Designing a minibinder against a Blautia obeum BIG2 domain-containing protein

Target sequence: MEKRFDVNMKKIPLKVKQSVTLKTPLKWVSINNCKSGNKKIATVTKNGKVKGIRAGKTYITVTLSNGCTGKIPVTVQKGNVRASRLTLNAKKINLKRKRSFTLKPSLFPITAREKITYKSSNTKIATVNKNGRIVAKKAGTVTIRVTAGKAKARCKVTVKK

Starting binder sequence: DPRTSERILYGLLADVLSDPRAKPSPAELVEEMRRYVDWYAEHEGDERAARRLRRAVRRWARR

Structure prediction before any mutation:
Amino acid sequence: MEKRFDVNMKKIPLKVKQSVTLKTPLKWVSINNCKSGNKKIATVTKNGKVKGIRAGKTYITVTLSNGCTGKIPVTVQKGNVRASRLTLNAKKINLKRKRSFTLKPSLFPITAREKITYKSSNTKIATVNKNGRIVAKKAGTVTIRVTAGKAKARCKVTVKK
Amino acid sequence: DPRTSERILYGLLADVLSDPRAKPSPAELVEEMRRYVDWYAEHEGDERAARRLRRAVRRWARR
Repeated sequence: MEKRFDVNMKKIPLKVKQSVTLKTPLKWVSINNCKSGNKKIATVTKNGKVKGIRAGKTYITVTLSNGCTGKIPVTVQKGNVRASRLTLNAKKINLKRKRSFTLKPSLFPITAREKITYKSSNTKIATVNKNGRIVAKKAGTVTIRVTAGKAKARCKVTVKK
Repeated sequence: DPRTSERILYGLLADVLSDPRAKPSPAELVEEMRRYVDWYAEHEGDERAARRLRRAVRRWARR
């Protein structure tokens, strides 16, 4: 059987002074040790908190409690990390009139920082506010478009009386 | 690849069962595997692989 090196980032792009914490998806697999390849570029705590110090490239060596060891490349940059992918907590929902649902976007890489915008294709059928809360207004079907830089996702909303 | 989904599932089970402090009930183990599949789908970005893994977990959970 092949044990997995599972952490929440396989690459760590960071802005200078930005931090991100490495996490494992299984509660029974934890981070035992972390080591930075160059502390002048990026530091890491034993809990897996990585901080960008100066623009450059290095790696973080991580040892997991399941015995796996991996090197995670780190790139520290002066500007914000851009999103390449955006996911939503729902791609398709059904709502009765006057009911609401809040979209919860996730950007990838998780260090990406983008303004998130929402747009309804027909606000007479359903609206969406700046925080992603959809309110059903009138029976019909609409698409809520979510944008974060170049990353995009959609949610189809079917409103019933 | 079906072999990849089975390797992932068996590796997850090995990780869970190798912790001497972990004593999950069958229901807890199933829930953890389902949660891992959701994480895998979101973080790996490979929807087909995630669907195959979800099916493998579902088949395993029926046993």

The site spans the target's N-terminal residues, its P25 to V29 loop, N66, and a strand surface around R85 and F108. The helical, 63-residue binder meets it mainly with helices 1 and 2. Every structure and binding effect here is computed, not measured. Each mutant is built on, and compared with, the best design so far, called the working design.

Mutant 1. V16I in helix 1 and A22N in the following loop replace residues resting on target W28. Does predicted binding match, exceed or fall short of the starting binder's? Result: It exceeds it, and both substitutions are kept. Both new residues still touch W28, and the larger side chains may cover its ring better.

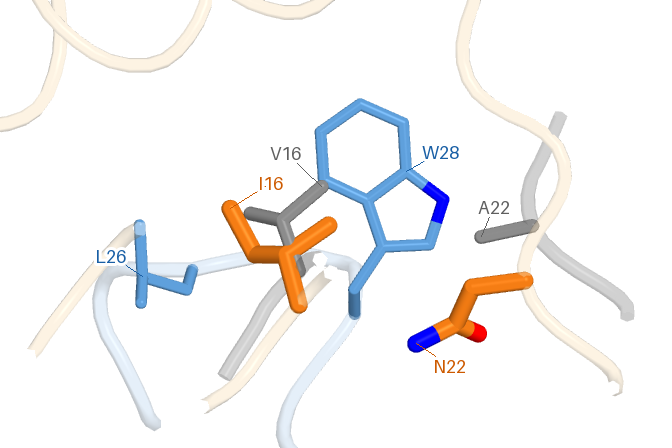
V16I and A22N beside target L26 and W28, with old side chains gray, new ones orange and target residues blue. These views use one predicted model apiece and draw its polar contacts as dashes; the description keeps to bonds found in a majority of the models.

Mutant 2. E28L and Y40E change helix 2 residues that graze target W28 and R4, respectively. How does predicted binding shift, if at all? Result: It shifts sharply downward, with no reliable binding pose. Such light contacts do not explain so large a loss.

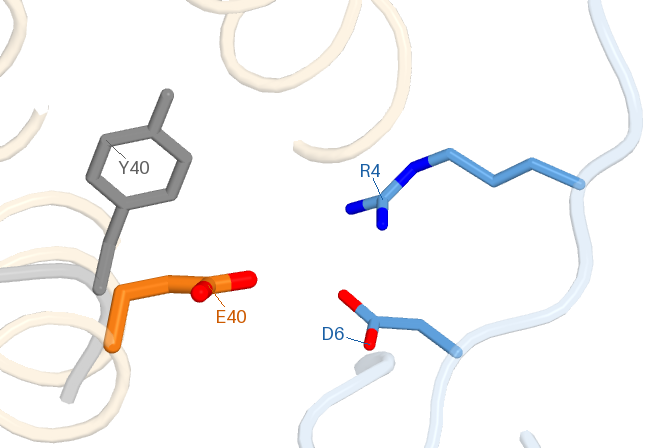
Y40E beside target R4 and D6.

Mutant 3. In helix 2, W39R replaces a ring lying against target D6, V7 and P25, while E44K changes a residue just reaching target K10. Would these substitutions hurt binding? Result: Yes, they are predicted to hurt badly, and placement becomes uncertain. Losing the broad ring and putting positive charge near a lysine could both contribute.

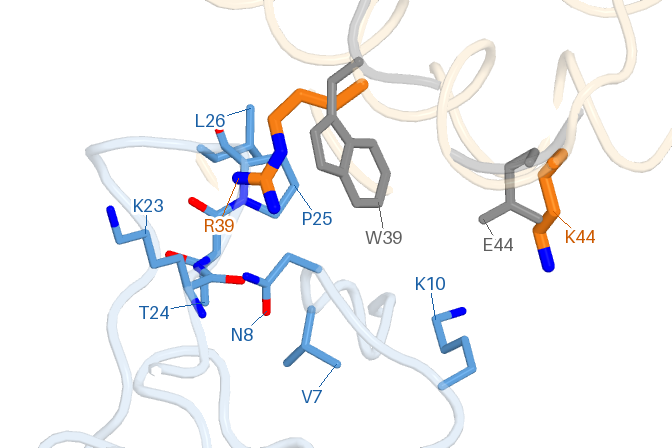
W39R and E44K overlaid on the working design's pose, near target V7, K10 and P25.

Mutant 4. G11M changes a helix 1 residue brushing target M1 and E2. E32Y replaces a helix 2 glutamate that lies against target L26 and W28 and hydrogen-bonds to the K27 backbone. Does this mutant outperform the working design? Result: No, it is predicted to underperform, and its pose is unreliable. Either bulkier side chain might crowd the interface.

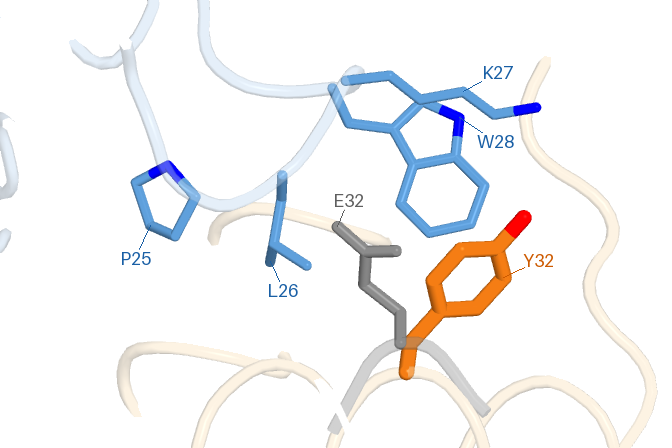
E32Y beside target P25, L26, K27 and W28.

Mutant 5. D15N changes a helix 1 aspartate that forms a salt bridge with target K3 and a hydrogen bond with N66. Y36L replaces a helix 2 tyrosine that hydrogen-bonds to target R4 and D6 and rests on P25 and L26. Is predicted binding retained, exceeded or reduced? Result: It is reduced. Binder N15 trades the old bonds for one to the target's R4 backbone. Binder L36 keeps the nonpolar contacts, but leucine's side chain cannot hydrogen-bond, a plausible cost.

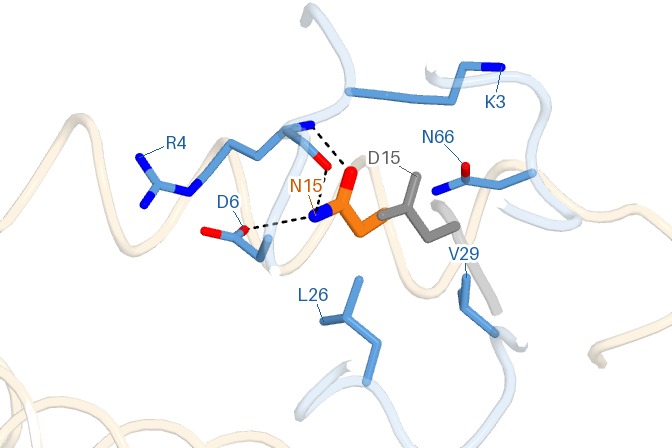
D15N beside target K3, R4 and N66.

Mutant 6. E32S and Y36V shorten two helix 2 residues that together cover the target from P25 to W28. Which way, if any, does predicted binding move? Result: It moves far downward, leaving no dependable pose. The short replacements probably cannot reach the same packing and hydrogen-bond partners.

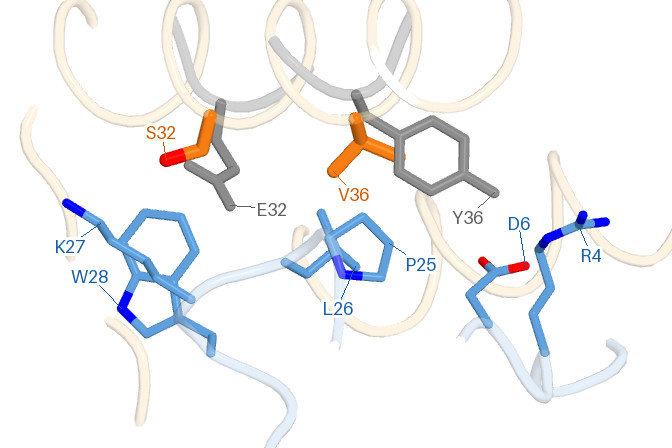
Y36V and E32S overlaid on the working design's pose, near target R4, D6 and P25 to W28.

Mutant 7. D15S replaces the aspartate bonded to target K3 and N66, and H43V replaces a helix 2 histidine touching target N8 and F108. Would binding suffer? Result: No, it should improve greatly, and both substitutions are carried forward. Binder S15 hydrogen-bonds to the target's R4 backbone, V43 makes a backbone hydrogen bond with target R85, and I16 now reaches target L26. Smaller side chains may let the helices settle better, though neither substitution can be credited alone.

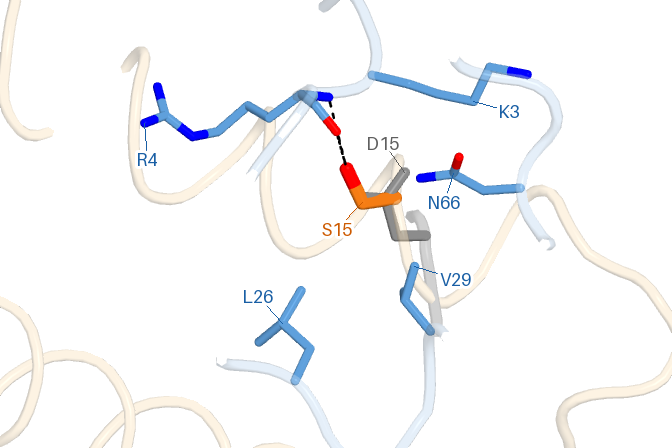
D15S beside target K3, R4 and N66.

Mutant 8. E42Q alters a helix 2 glutamate that hydrogen-bonds to target T87, rests on F108 and makes a backbone hydrogen bond with R85. W60F changes a helix 3 residue with no lasting target contact. Is this a stronger binder than the working design? Result: No, it is predicted to be weaker. Binder Q42 loses the T87 bond but keeps the rest. The cost could instead come from W60F disturbing the binder's fold.

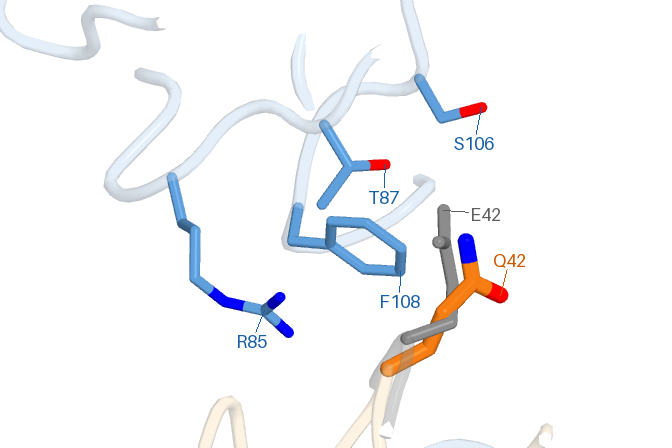
E42Q beside target R85, T87, S106 and F108.

Mutant 9. E42R replaces the same glutamate, and E47M removes a helix 3 residue salt-bridged to target K91. Does predicted binding hold, rise or fall? Result: It roughly holds, and the working design stays unchanged. The contacts with target T87, F108 and K91 vanish while the backbone bond with R85 survives, suggesting that those side-chain contacts are dispensable.

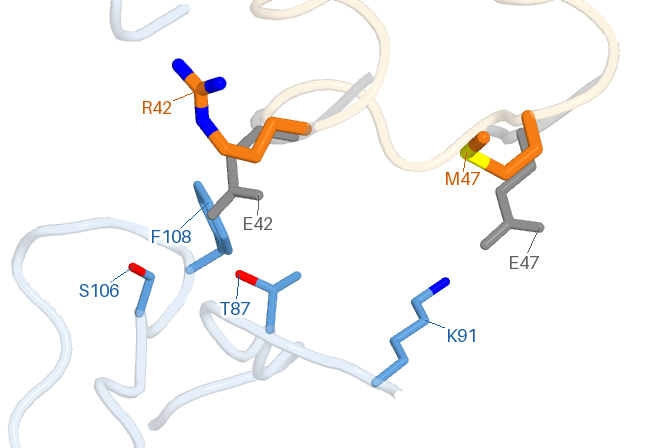
E42R and E47M near target T87, K91 and F108.

Mutant 10. S15G removes the serine bonded to the target's R4 backbone, and E42Q again alters the glutamate at target T87. What happens to predicted binding? Result: It drops steeply. Binder G15 only skims target K3 and N66, and I16 loses target L26. E42Q also appeared in the milder loss of mutant 8, which points toward the glycine: it lacks a hydroxyl and tends to loosen helices.

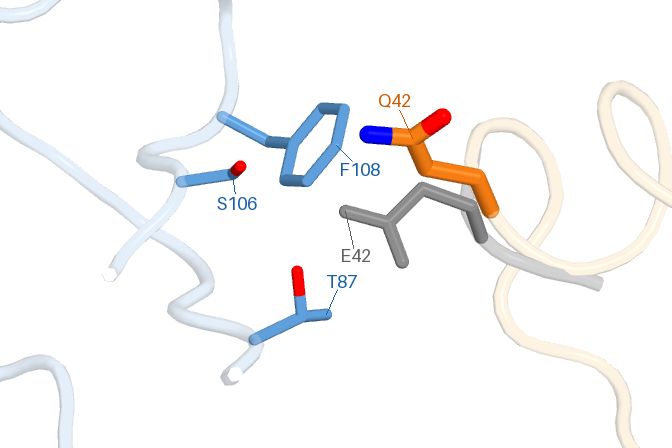
E42Q beside target T87, S106 and F108.

Mutant 11. I8W and A14R enlarge helix 1 residues touching target R4 and K3, respectively. Would this harm binding? Result: Yes, it is predicted to. Binder W8 still meets target R4, and R14 adds a hydrogen bond to the target's M1 backbone. Extra bulk, or positive charge beside K3, may outweigh that gain.

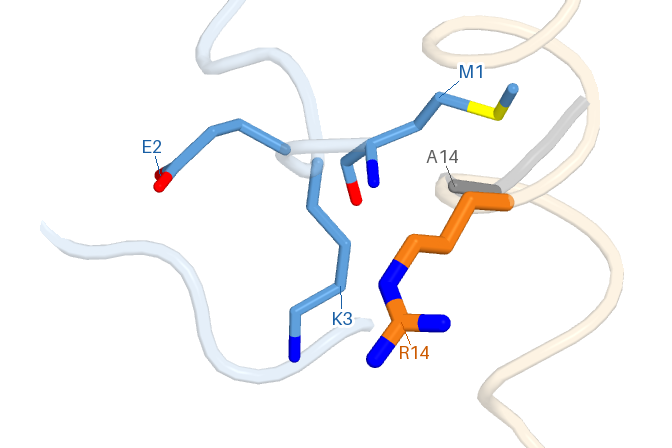
A14R beside target M1, E2 and K3.

Mutant 12. L12A trims a helix 1 leucine wedged against target R4 and L26, while P26K changes a helix 2 residue with no regular target contact. Does the mutant beat the working design? Result: Yes, it is predicted to, and both substitutions are adopted. Binder A12 only grazes the leucine's partners, K26 makes no lasting contact, and S15 gains packing against target N66. Alanine may allow a closer fit, or lysine may benefit the fold.

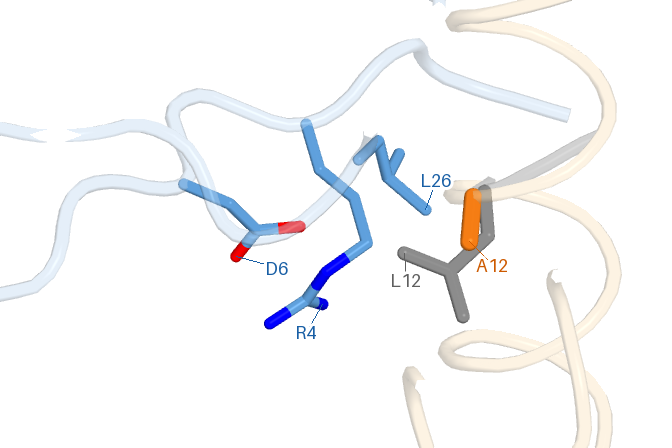
L12A beside target R4, D6 and L26.

Mutant 13. I16L and E32R replace two residues that both lie against target L26 and W28, the glutamate also bonding to the K27 backbone. Does predicted binding equal, surpass or trail the working design's? Result: It trails far behind, with no convincing pose. Arginine may be repelled by target K27, and leucine's different branching may fit poorly.

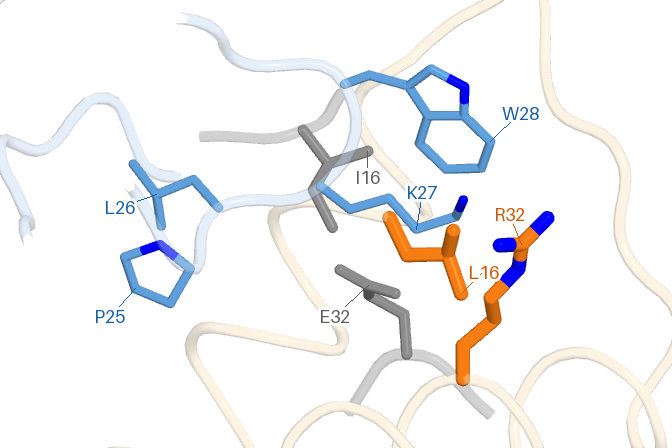
E32R and I16L beside target L26, K27 and W28.

Mutant 14. A14K replaces the alanine on target K3, and E32D shortens the glutamate on target L26 to W28. Is there any shift in predicted binding? Result: It shifts downward. Binder D32 keeps the glutamate's contacts, and K14 bonds to the target's M1 backbone, so the contacts show no obvious loss. As with A14R, positive charge near target K3 is a suspect.

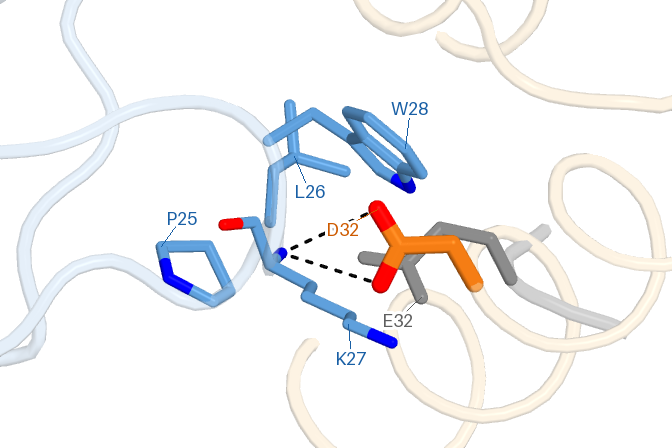
E32D beside target L26, K27 and W28.

Mutant 15. S15Y replaces the serine now bonded to both target N66 and the R4 backbone. E44Y replaces a glutamate now salt-bridged to target K10. Would these substitutions weaken binding? Result: Yes, severely in the prediction, which finds no trustworthy pose. Tyrosine is probably too large for the serine's niche, and the other tyrosine cannot form a salt bridge.

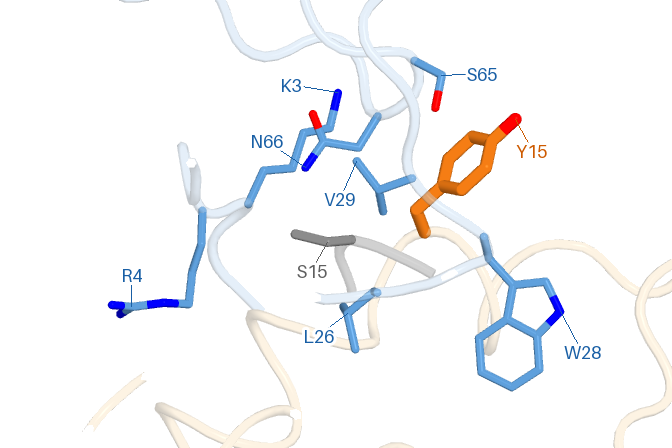
S15Y beside target K3, R4 and N66.

Mutant 16. A12F enlarges the alanine skimming target R4 and L26, and R21G removes a loop side chain brushing target S65. Does this mutant outdo the working design? Result: No, it is predicted to do far worse. Binder F12 rests on target L26, but binder N22 and E32 lose their hydrogen bonds to the target's W28 and K27 backbone. The ring may push the binder away, or glycine may loosen its loop.

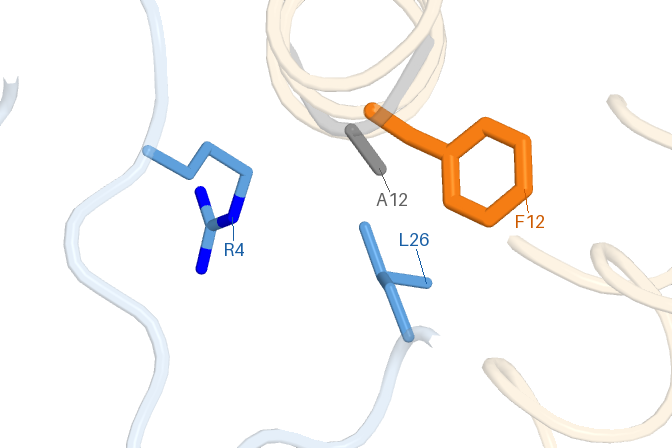
A12F beside target R4 and L26.

The best design overall is mutant 12, carrying L12A, D15S, V16I, A22N, P26K and H43V. It is predicted to bind far better than the starting binder, with a confidently modelled interface.

Final binder sequence: DPRTSERILYGALASILSDPRNKPSKAELVEEMRRYVDWYAEVEGDERAARRLRRAVRRWARR

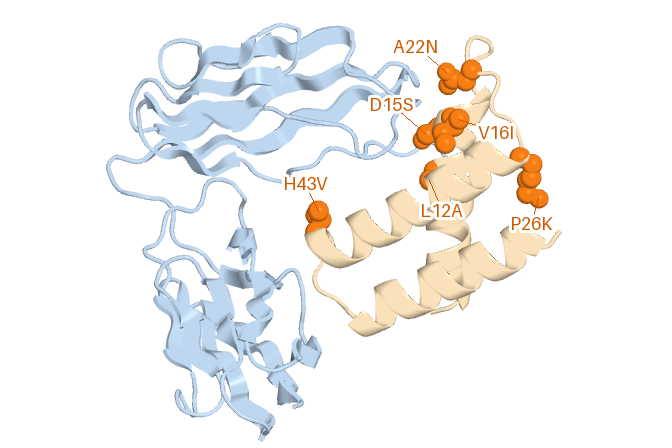
The final complex, with the target pale blue, the binder pale orange and side chains that differ from the start as orange spheres.

What does this target want? Substitutions came in pairs, so preferences at single positions remain inferences. In helix 1, the predictions favor alanine at 12 and 14 and a small hydrogen-bonding serine at 15, facing target R4 and N66. They favor covering target L26 and W28 with isoleucine at 16 and glutamate at 32, with asparagine at 22 bonding to the W28 backbone.

In helix 2, they favor tyrosine at 36, whose ring packs while its hydroxyl can bond to target R4 and D6, and tryptophan at 39 over target P25. Positions 42 and 43 meet target R85 through backbone hydrogen bonds, with valine favored at 43. Glutamate at 44 suits target K10, while the salt bridge from 47 appears optional.

The predictions discourage aromatic bulk at binder positions 8, 12 and 15, glycine at 15, smaller side chains at 36, and positive charge at 14, 32 or 44, each of which faces a target lysine.